The target is the plasmid maintenance system killer protein from the Terrabacteria group.

Target sequence: MRFKDRDIEAFWLDSSRFIPRRVPPELRRSLFRKLQMLDAAEASGSLNDLRVPPSNRLERLSGDRAGCYSIRVNRQWRLCFLWTKHGIEGVELVDYH

Starting antibody Fv, with heavy (HC) and light (LC) chains each numbered sequentially: VH: EVKLDETGGGLVQPGRPMKLSCVASGFTFSDAWMNWVRQSPEKGLEWVAQIDLEADGGETYYSDSVKGRFTISRDDSKSSVYLQMNNLRVEDMGIYYCTGEIDYIDYWGQGTSVTVSS VL: DVVMTQTPLSLPVSLGDQASISCRSSQSLSPYFEVPDLRWYLQKPGQSPKVLIYKTSNRASGVPDRFSGSGSGTDFTLKISRVEAEDLGVYFCSQDDYEPTTFGGGTKLEIK

Folding the sequences together gives this model.
């Protein structure tokens, strides 16, 4: 999967060394688990796999990110991405409070 | 059948603590955000606190009116959620509902009455 | 906080009438998603609220098709096409697009 956010990409590749400044320490594990879910859905080729668990609240976005999807990390943060024939692209962590 | 049963309400003097409990059944508790919502004649329905799924890190959230005084917790092995209320004020008085939400559908208990009176 | 304003405060009806309840938000809901997280509840006397409509227009399981929700932006409406005795009580709207979750003040549906 391909990233828009370089700090999130670095975290995904080595979460023990690279923690995004904007991510509170208590969200680190949850964020990594949600990234693992994106990676698994890409591997299976099934966007609908992201509907489980229901707390992901998989949604199609509108406005500036029309055509993208998101899954919830917590009340404030979502992972936004494009679902393409070549996989997940443009992964970014967005504040949706 | 979904069921949420709140207990622990009653009469309490201002400044005293009280603990509410809620036992849930009829849905997958580990998939649910759990909340407390209160209802009073003066303020109507007010969200009080939320706790995320344990799988999502169990993060807790509070309304500004209760932050620092109230603590929400959950025990998924008992399908239970709790609200520890410290330093209760008259404005905290009302009916307290336990709620559980999965995929935009929320279920409410019958409520437990909290009366704060000197 | 997003203020949810309901009108009317009280709605007297005859059984079989159409009823319409308005909910207005102090700011536009869901600028980021296609569908606002706007909900409608019915609280019958002596009972807790029960969800009727979620995500603006979706009926919860077991809710009759005489209930319909609509709206966007700041203006939302709940319609009951044929009021029945079991529909009487207080209706609340809520939004969960912005922190904190906030509720309308309620609309009492009652027999005139």
């Amino acid at each position: 999967m391909r990233f828009k956010d370089r700090d999130i990409e670095a975290f995904w590749l080595d979460s023990s060394r690279f923690i995004p400044r904007r991510v509170p320490p208590e969200l680190r594990r949850s964020l990594f688990r949600k990234l693992q879910m994106l990676d698994a859905a890409e591997a299976s080729g099934s966007l609908n796999d992201l509907r489980v668990p229901p707390s992901n609240r998989l949604e199609r976005l509108s406005g500036d990110r029309a055509g993208c999807y998101s899954i919830r990390v917590n009340r404030q943060w979502r992972l936004c991405f494009l679902w393409t024939k070549h996989g997940i692209e443009g992964v970014e962590l967005v504040d949706y409070h | 059948e979904v069921k949420l049963d709140e207990t622990g309400g009653g009469l309490v003097q201002p400044g005293r603590p009280m603990k509410l409990s809620c036992v849930a059944s009829g849905f997958t508790f580990s998939d649910a955000w759990m909340n407390w919502v209160r209802q009073s004649p003066e303020k109507g329905l007010e969200w009080v606190a939320q706790i995320d799924l344990e799988a999502d890190g169990g993060e807790t959230y509070y309304s500004d009116s209760v932050k620092g005084r109230f603590t929400i917790s959950r025990d998924d092995s008992k399908s239970s959620v709790y609200l520890q209320m410290n330093n209760l004020r008259v404005e905290d008085m009302g009916i307290y509902y336990c709620t559980g939400e999965i995929d935009y559908i929320d279920y409410w208990g019958q409520g437990t009455s909290v009366t704060v009176s000197s | 906080d997003v203020v949810m304003t309901q009108t009317p405060l009280s709605l007297p009806v005859s059984l079989g009438d159409q009823a319409s309840i308005s909910c207005r938000s102090s700011q536009s809901l869901s600028p980021y998603f296609e569908v606002p997280d706007l909900r409608w509840y019915l609280q019958k006397p002596g009972q807790s609220p029960k969800v009727l409509i979620y995500k603006t227009s979706n009926r919860a399981s077991g809710v009759p098709d005489r209930f319909s929700g609509s709206g966007s932006g700041t203006d939302f409406t709940l319609k009951i096409s044929r009021v029945e005795a079991e529909d009487l009580g207080v209706y609340f709207c809520s939004q969960d697009d912005y922190e904190p979750t906030t509720f309308g003040g309620g609309t009492k549906l009652e027999i005139k």

All structures and binding outcomes below come from computational prediction, not from measurement.

## Variant 1: LC Y32L

LC Tyr32, in CDR-L1, lay against target Tyr96 and shared a backbone hydrogen bond with target Ser62. Leucine was predicted to be neutral, so the starting design remained the parent, the best design so far. Both contacts survived, suggesting that neither required tyrosine.

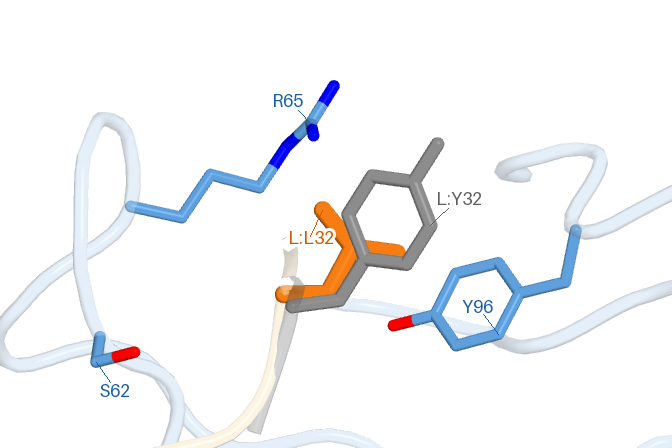
LC Y32L near target Ser62, Arg65 and Tyr96, with the old side chain gray, the new one orange and target residues blue. Throughout, dashed lines are the polar contacts of just the one model drawn; only those that persist from model to model count as bonds in the text.

## Variant 2: HC Y104N/LC Y32H

HC Tyr104, in CDR-H3, rested on target Arg57 and Glu59 and hydrogen-bonded to the latter, while LC Tyr32 met target Ser62 and Tyr96. The double mutant was predicted to bind far worse. It could not be placed reliably on the target. Losing the large HC ring may have mattered, but either mutation could have been responsible.

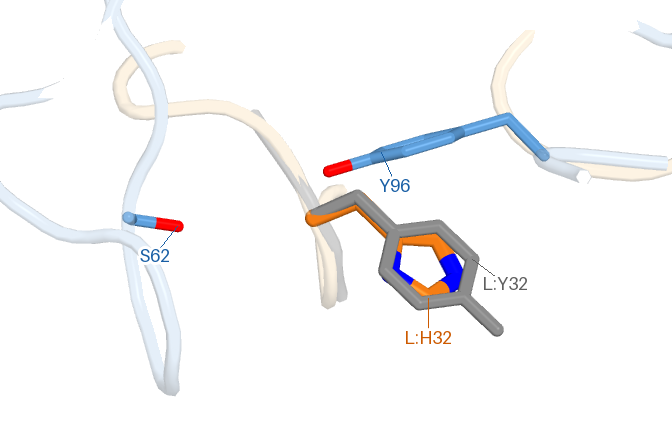
LC Y32H beside target Ser62 and Tyr96.

## Variant 3: HC L53F

In CDR-H2, HC Leu53 touched target Ser55. Phenylalanine was computed to be unfavorable. No dependable model of the complex emerged, so poor accommodation of the larger, rigid ring is only a possible explanation.

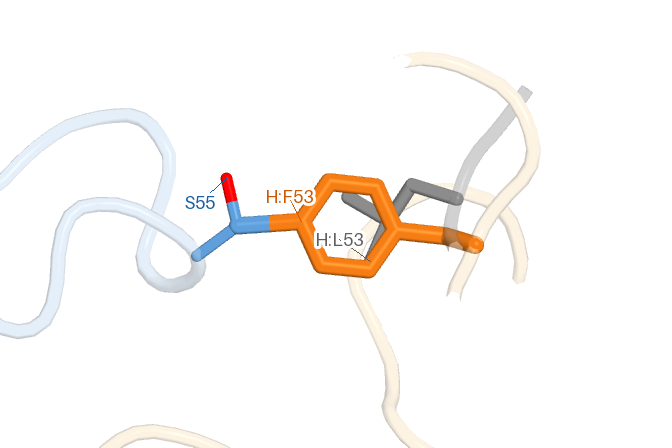
HC L53F beside target Ser55.

## Variant 4: LC Y32F

This mutation removed only the hydroxyl of LC Tyr32, the neighbor of target Ser62 and Tyr96. It was predicted to be beneficial, and the variant became the parent. Phenylalanine kept the old contacts, added a hydrogen bond from its backbone to target Ser62, and reached target Leu61 and Val94. The less polar ring probably settled more readily into this hydrophobic patch.

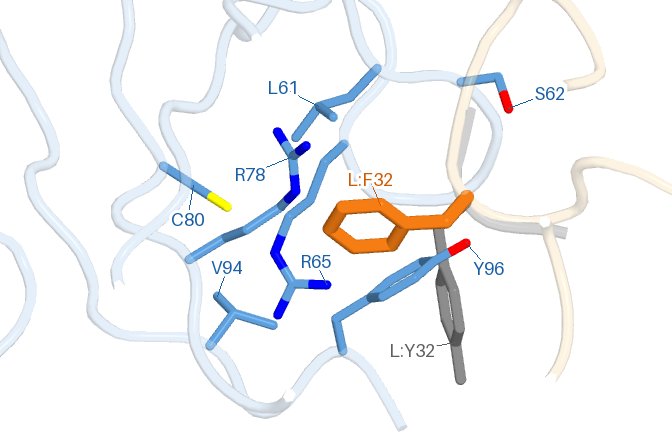
LC Y32F among target Leu61, Ser62, Val94 and Tyr96.

## Variant 5: LC F32N/E34Y

LC Phe32 occupied that patch, while LC Glu34 touched target Arg60 and Ser62 and paired backbones with the arginine. Replacing both was predicted to be strongly deleterious. The binding geometry was uncertain. Small, polar asparagine plausibly suited the patch poorly, although the lost negative charge could also have contributed.

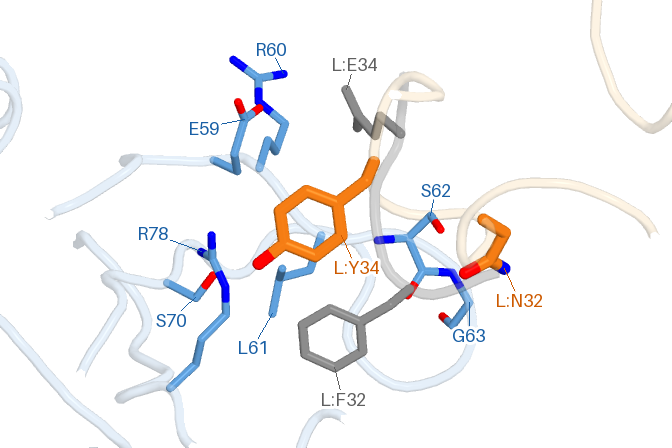
LC F32N/E34Y overlaid on the parent's pose, near target Arg60, Leu61 and Ser62.

## Variant 6: HC A55E

HC Ala55, in CDR-H2, hydrogen-bonded through its backbone to target Arg33. The prediction for glutamate was neutral, and the parent was kept. The same bond persisted and no salt bridge formed, so the added charge apparently found no useful partner.

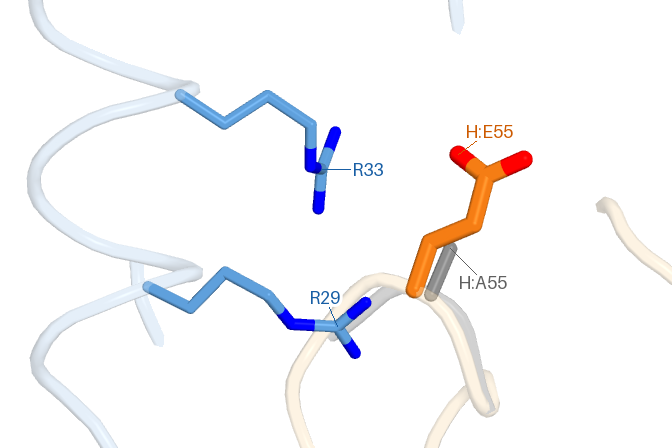
HC A55E near target Arg29 and Arg33.

## Variant 7: HC D56L/LC P100W

HC Asp56, in CDR-H2, formed salt bridges with target Arg33 and Lys34 and a hydrogen bond with target Ser55. LC Pro100, in CDR-L3, only grazed target Arg75. Together the mutations were computed to be highly unfavorable, and they yielded no trustworthy structure. Leucine cannot replace aspartate's polar bonds, and the bulky tryptophan may have caused crowding.

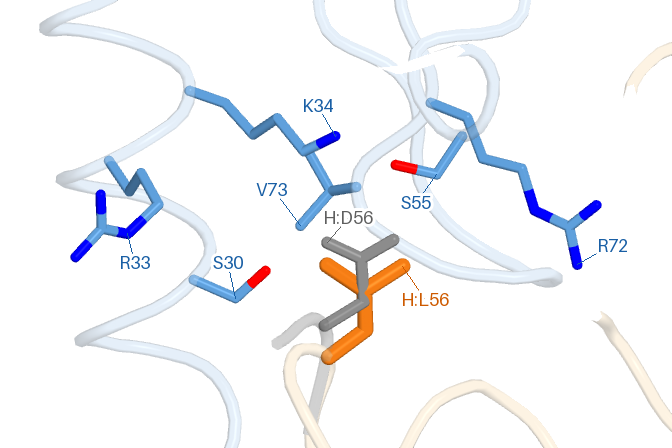
HC D56L near target Arg33, Lys34 and Ser55.

## Variant 8: HC D56S/Y104I

Here the HC Asp56 carboxylate, paired with target Arg33 and Lys34, was removed along with the HC Tyr104 ring over target Arg57 and Glu59. Predicted binding was much worse. The complex was not modelled with confidence, but serine lacks the charge and isoleucine lacks the ring and hydroxyl, so both sites may have suffered.

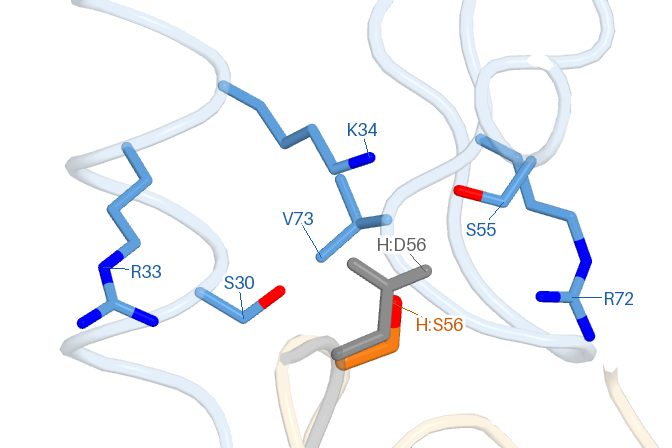
HC D56S near target Arg33, Lys34 and Ser55.

## Variant 9: HC D31L/LC E99D

HC Asp31, in CDR-H1, leaned on target Pro54, and LC Glu99, in CDR-L3, formed a salt bridge with target Arg75. The pair of mutations was computed to be favorable and was carried forward.

HC Leu31 merely brushed target Pro53, whereas LC Asp99 kept the bridge and also touched target His97. Elsewhere, HC Gln50 gained a hydrogen bond to target Arg75, and HC Asp103 met target Pro54. The shorter acid may have fitted better around the arginine, though this variant alone could not separate the two mutations.

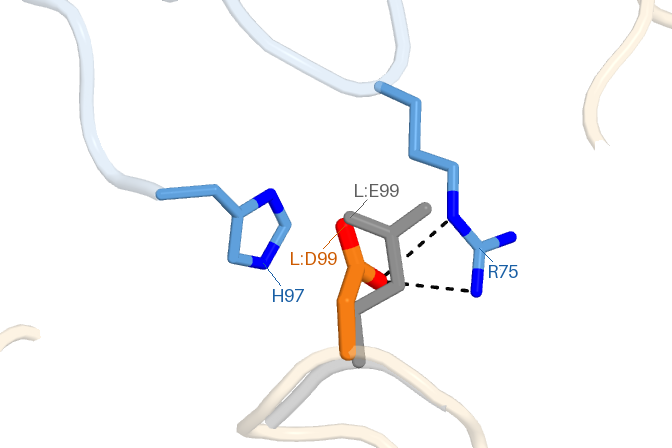
LC E99D with target Arg75 and His97.

## Variant 10: HC D56W/D103M

In the new parent, HC Asp56 bonded to target Lys34 and Ser55, and HC Asp103 of CDR-H3 contacted target Pro54. This variant was predicted to bind far worse. Its placement was unresolved, but exchanging a small, paired acid for a large indole could have cost both charge complementarity and fit. Methionine's share was unknown.

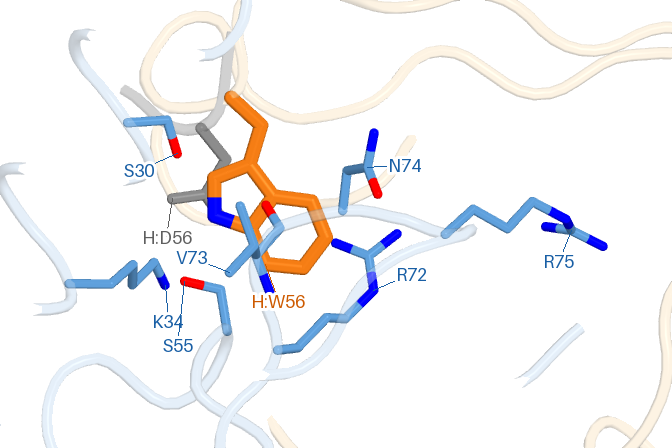
HC D56W overlaid on the parent's pose, near target Lys34, Ser55 and Arg72.

## Variant 11: HC D56W/LC E34M

Tryptophan again replaced HC Asp56, the partner of target Lys34, while methionine replaced LC Glu34, which now had a salt bridge to target Arg60. The combination was predicted to be severely deleterious. No reliable contacts could be assigned, although removing acids that faced two basic residues is a reasonable explanation.

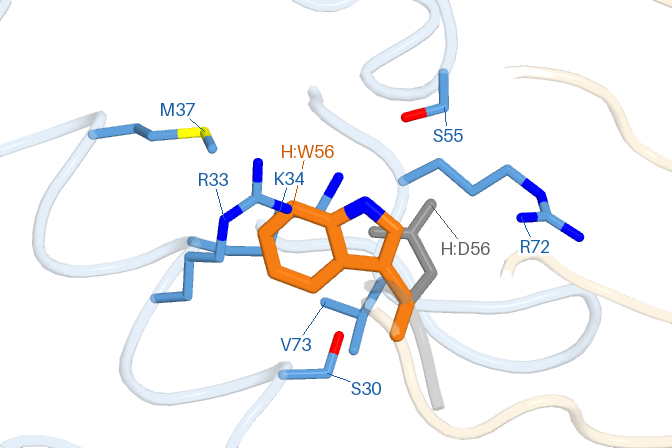
HC D56W superimposed on the parent's pose, with target Arg33, Lys34 and Ser55.

## Variant 12: LC F32D

LC Phe32 was nestled against target Leu61, Cys80, Val94 and Tyr96. Aspartate was computed to be very unfavorable. It retained only the contact with target Tyr96 and the backbone pairing with target Ser62. The salt bridge from LC Lys55 to target Glu59 also vanished, as did a potentially repulsive approach of HC Glu59 to target Glu26. The likely problem was a charge where hydrophobic packing had been.

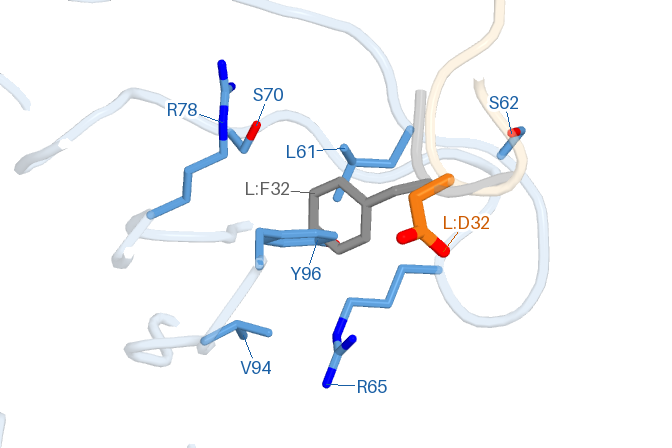
LC F32D among target Leu61, Ser62, Val94 and Tyr96.

## Variant 13: HC D52H/D56S

Two CDR-H2 acids were changed: HC Asp52, paired with target Arg72, and HC Asp56, paired with target Lys34. Binding was predicted to be far worse. No convincing arrangement of the complex was found, perhaps because the loop had lost much of the negative charge that matched this basic surface.

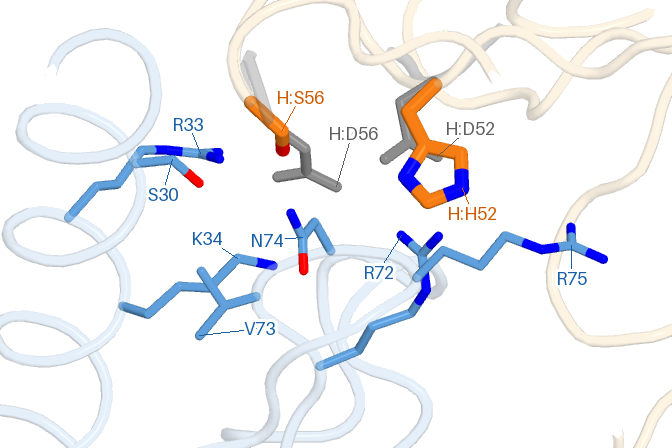
HC D52H/D56S overlaid on the parent's pose, near target Lys34, Arg72 and Asn74.

## Variant 14: LC F32V

Valine put a smaller hydrophobic group where LC Phe32 spanned target Leu61, Cys80, Val94 and Tyr96. It was predicted to be deleterious, though less so than aspartate. The hydrogen bonds to target Ser62 held, but packing shrank to target Tyr96 alone. This position seemed to need reach as well as nonpolar character.

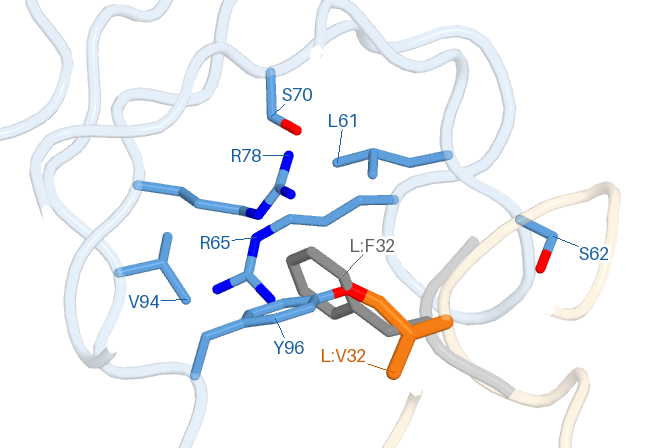
LC F32V among target Leu61, Ser62, Val94 and Tyr96.

## Variant 15: LC D99E

LC Asp99, in contact with target Arg75 and His97, was returned to glutamate while HC Leu31 stayed. The reversion was computed to be unfavorable. The salt bridge remained, but the contact with target His97 and the bond from HC Gln50 to target Arg75 disappeared. This isolated a predicted benefit of aspartate, probably due to its length, since the charge was unchanged.

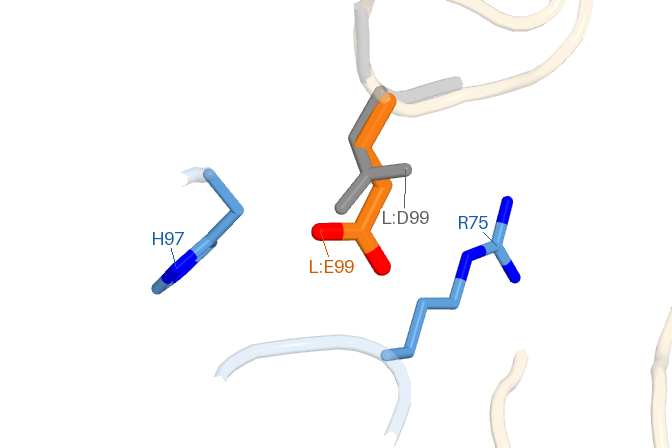
LC D99E with target Arg75 and His97.

## Variant 16: HC W33L

HC Trp33, in CDR-H1, covered target Ser55, Arg57 and Arg72. The leucine variant was predicted to bind better and became the parent. Leucine touched only target Arg72. HC Asp56 gained a salt bridge to that arginine but lost its hydrogen bond to target Ser55, and HC Tyr61 lost one to the backbone of target Arg75. A smaller side chain may have let its neighbors rearrange, but these mixed changes do not clearly explain the gain.

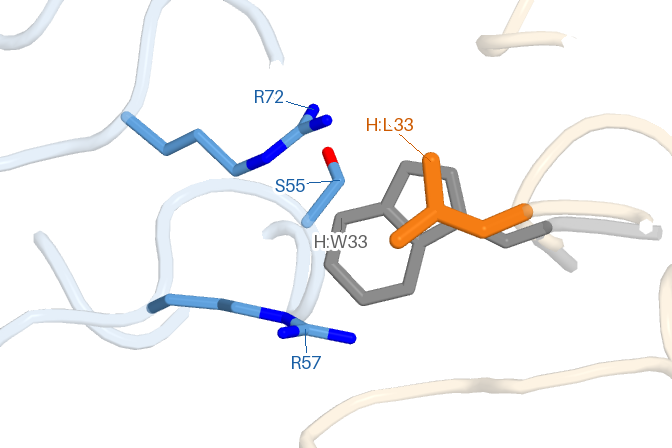
HC W33L near target Ser55, Arg57 and Arg72.

## Variant 17: HC E101D/LC P31K

HC Glu101, in CDR-H3, formed a salt bridge with target Arg57, while LC Pro31, in CDR-L1, scarcely reached target Ser62. The mutations were predicted to be beneficial together, and both entered the parent. HC Asp101 preserved the bridge, and the backbone of LC Lys31 hydrogen-bonded to target Ser62. Replacing proline frees a backbone amide and relaxes the loop, which may have helped, but so may the shorter acid.

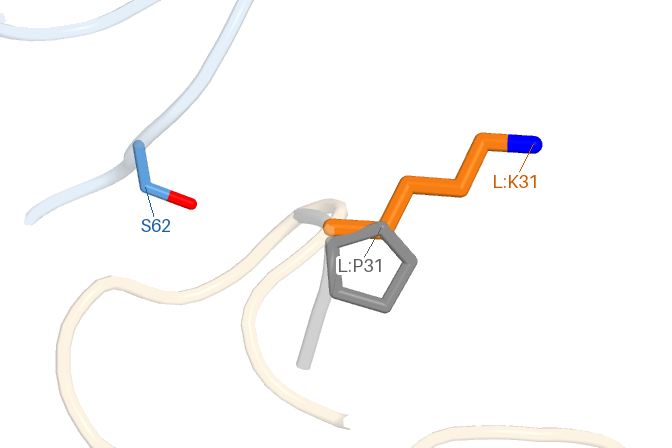
LC P31K beside target Ser62.

## Variant 18: HC L31W/D56A

HC Leu31 now sat against target Pro54, and HC Asp56 was paired with target Lys34. This double mutation was computed to be unfavorable. HC Trp31 covered target Pro53 and Pro54, HC Ala56 touched target Asn74, and contacts elsewhere were both gained and lost. The added packing may have been too little to offset the missing salt bridge.

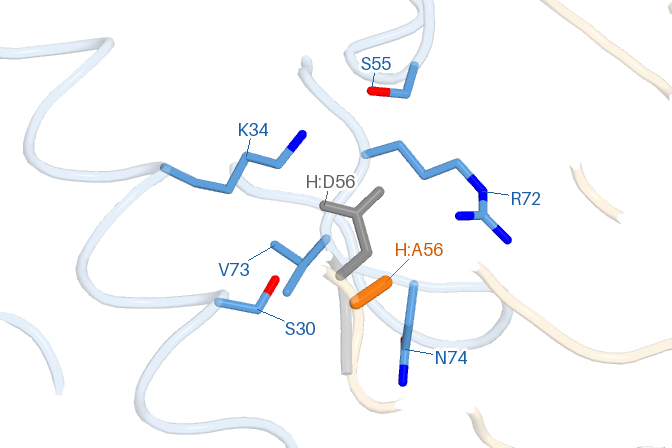
HC D56A near target Lys34, Ser55 and Asn74.

## What the target wants from a binder

Variant 17 was the best design overall and was predicted to bind far better than the start. It carried HC D31L/W33L/E101D and LC P31K/Y32F/E99D.

Final sequence: VH: EVKLDETGGGLVQPGRPMKLSCVASGFTFSLALMNWVRQSPEKGLEWVAQIDLEADGGETYYSDSVKGRFTISRDDSKSSVYLQMNNLRVEDMGIYYCTGDIDYIDYWGQGTSVTVSS VL: DVVMTQTPLSLPVSLGDQASISCRSSQSLSKFFEVPDLRWYLQKPGQSPKVLIYKTSNRASGVPDRFSGSGSGTDFTLKISRVEAEDLGVYFCSQDDYDPTTFGGGTKLEIK

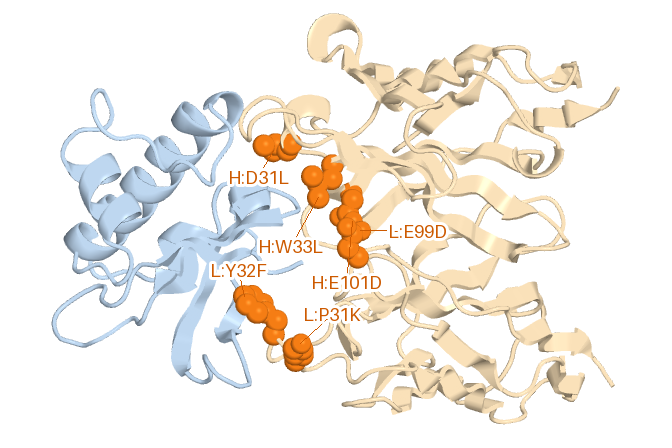
The final complex, with the target pale blue, the binder pale orange and side chains that differ from the start as orange spheres.

The predictions favored a nonpolar ring at LC 32, facing target Leu61, Val94 and Tyr96. In the final model it was supported by neighboring LC Phe33 and by CDR-L1 backbone bonds to target Arg60 and Ser62. Tyrosine, valine and especially aspartate were predicted to be poorer at LC 32.

They also favored acids opposite the target's basic residues. HC Asp52, Asp56 and Asp101 met target Arg72, Lys34 and Arg57, respectively, while LC Glu34 and Asp99 met target Arg60 and Arg75. At LC 99, aspartate was preferred to the longer glutamate. Leucine was preferred to tryptophan at HC 33 and to phenylalanine at HC 53, so extra bulk was no advantage there.

Finally, the predictions argued against replacing HC Asp56 or HC Tyr104, the ring over target Arg57 and Glu59. Every variant lacking either was predicted to bind worse, although each also carried a second mutation.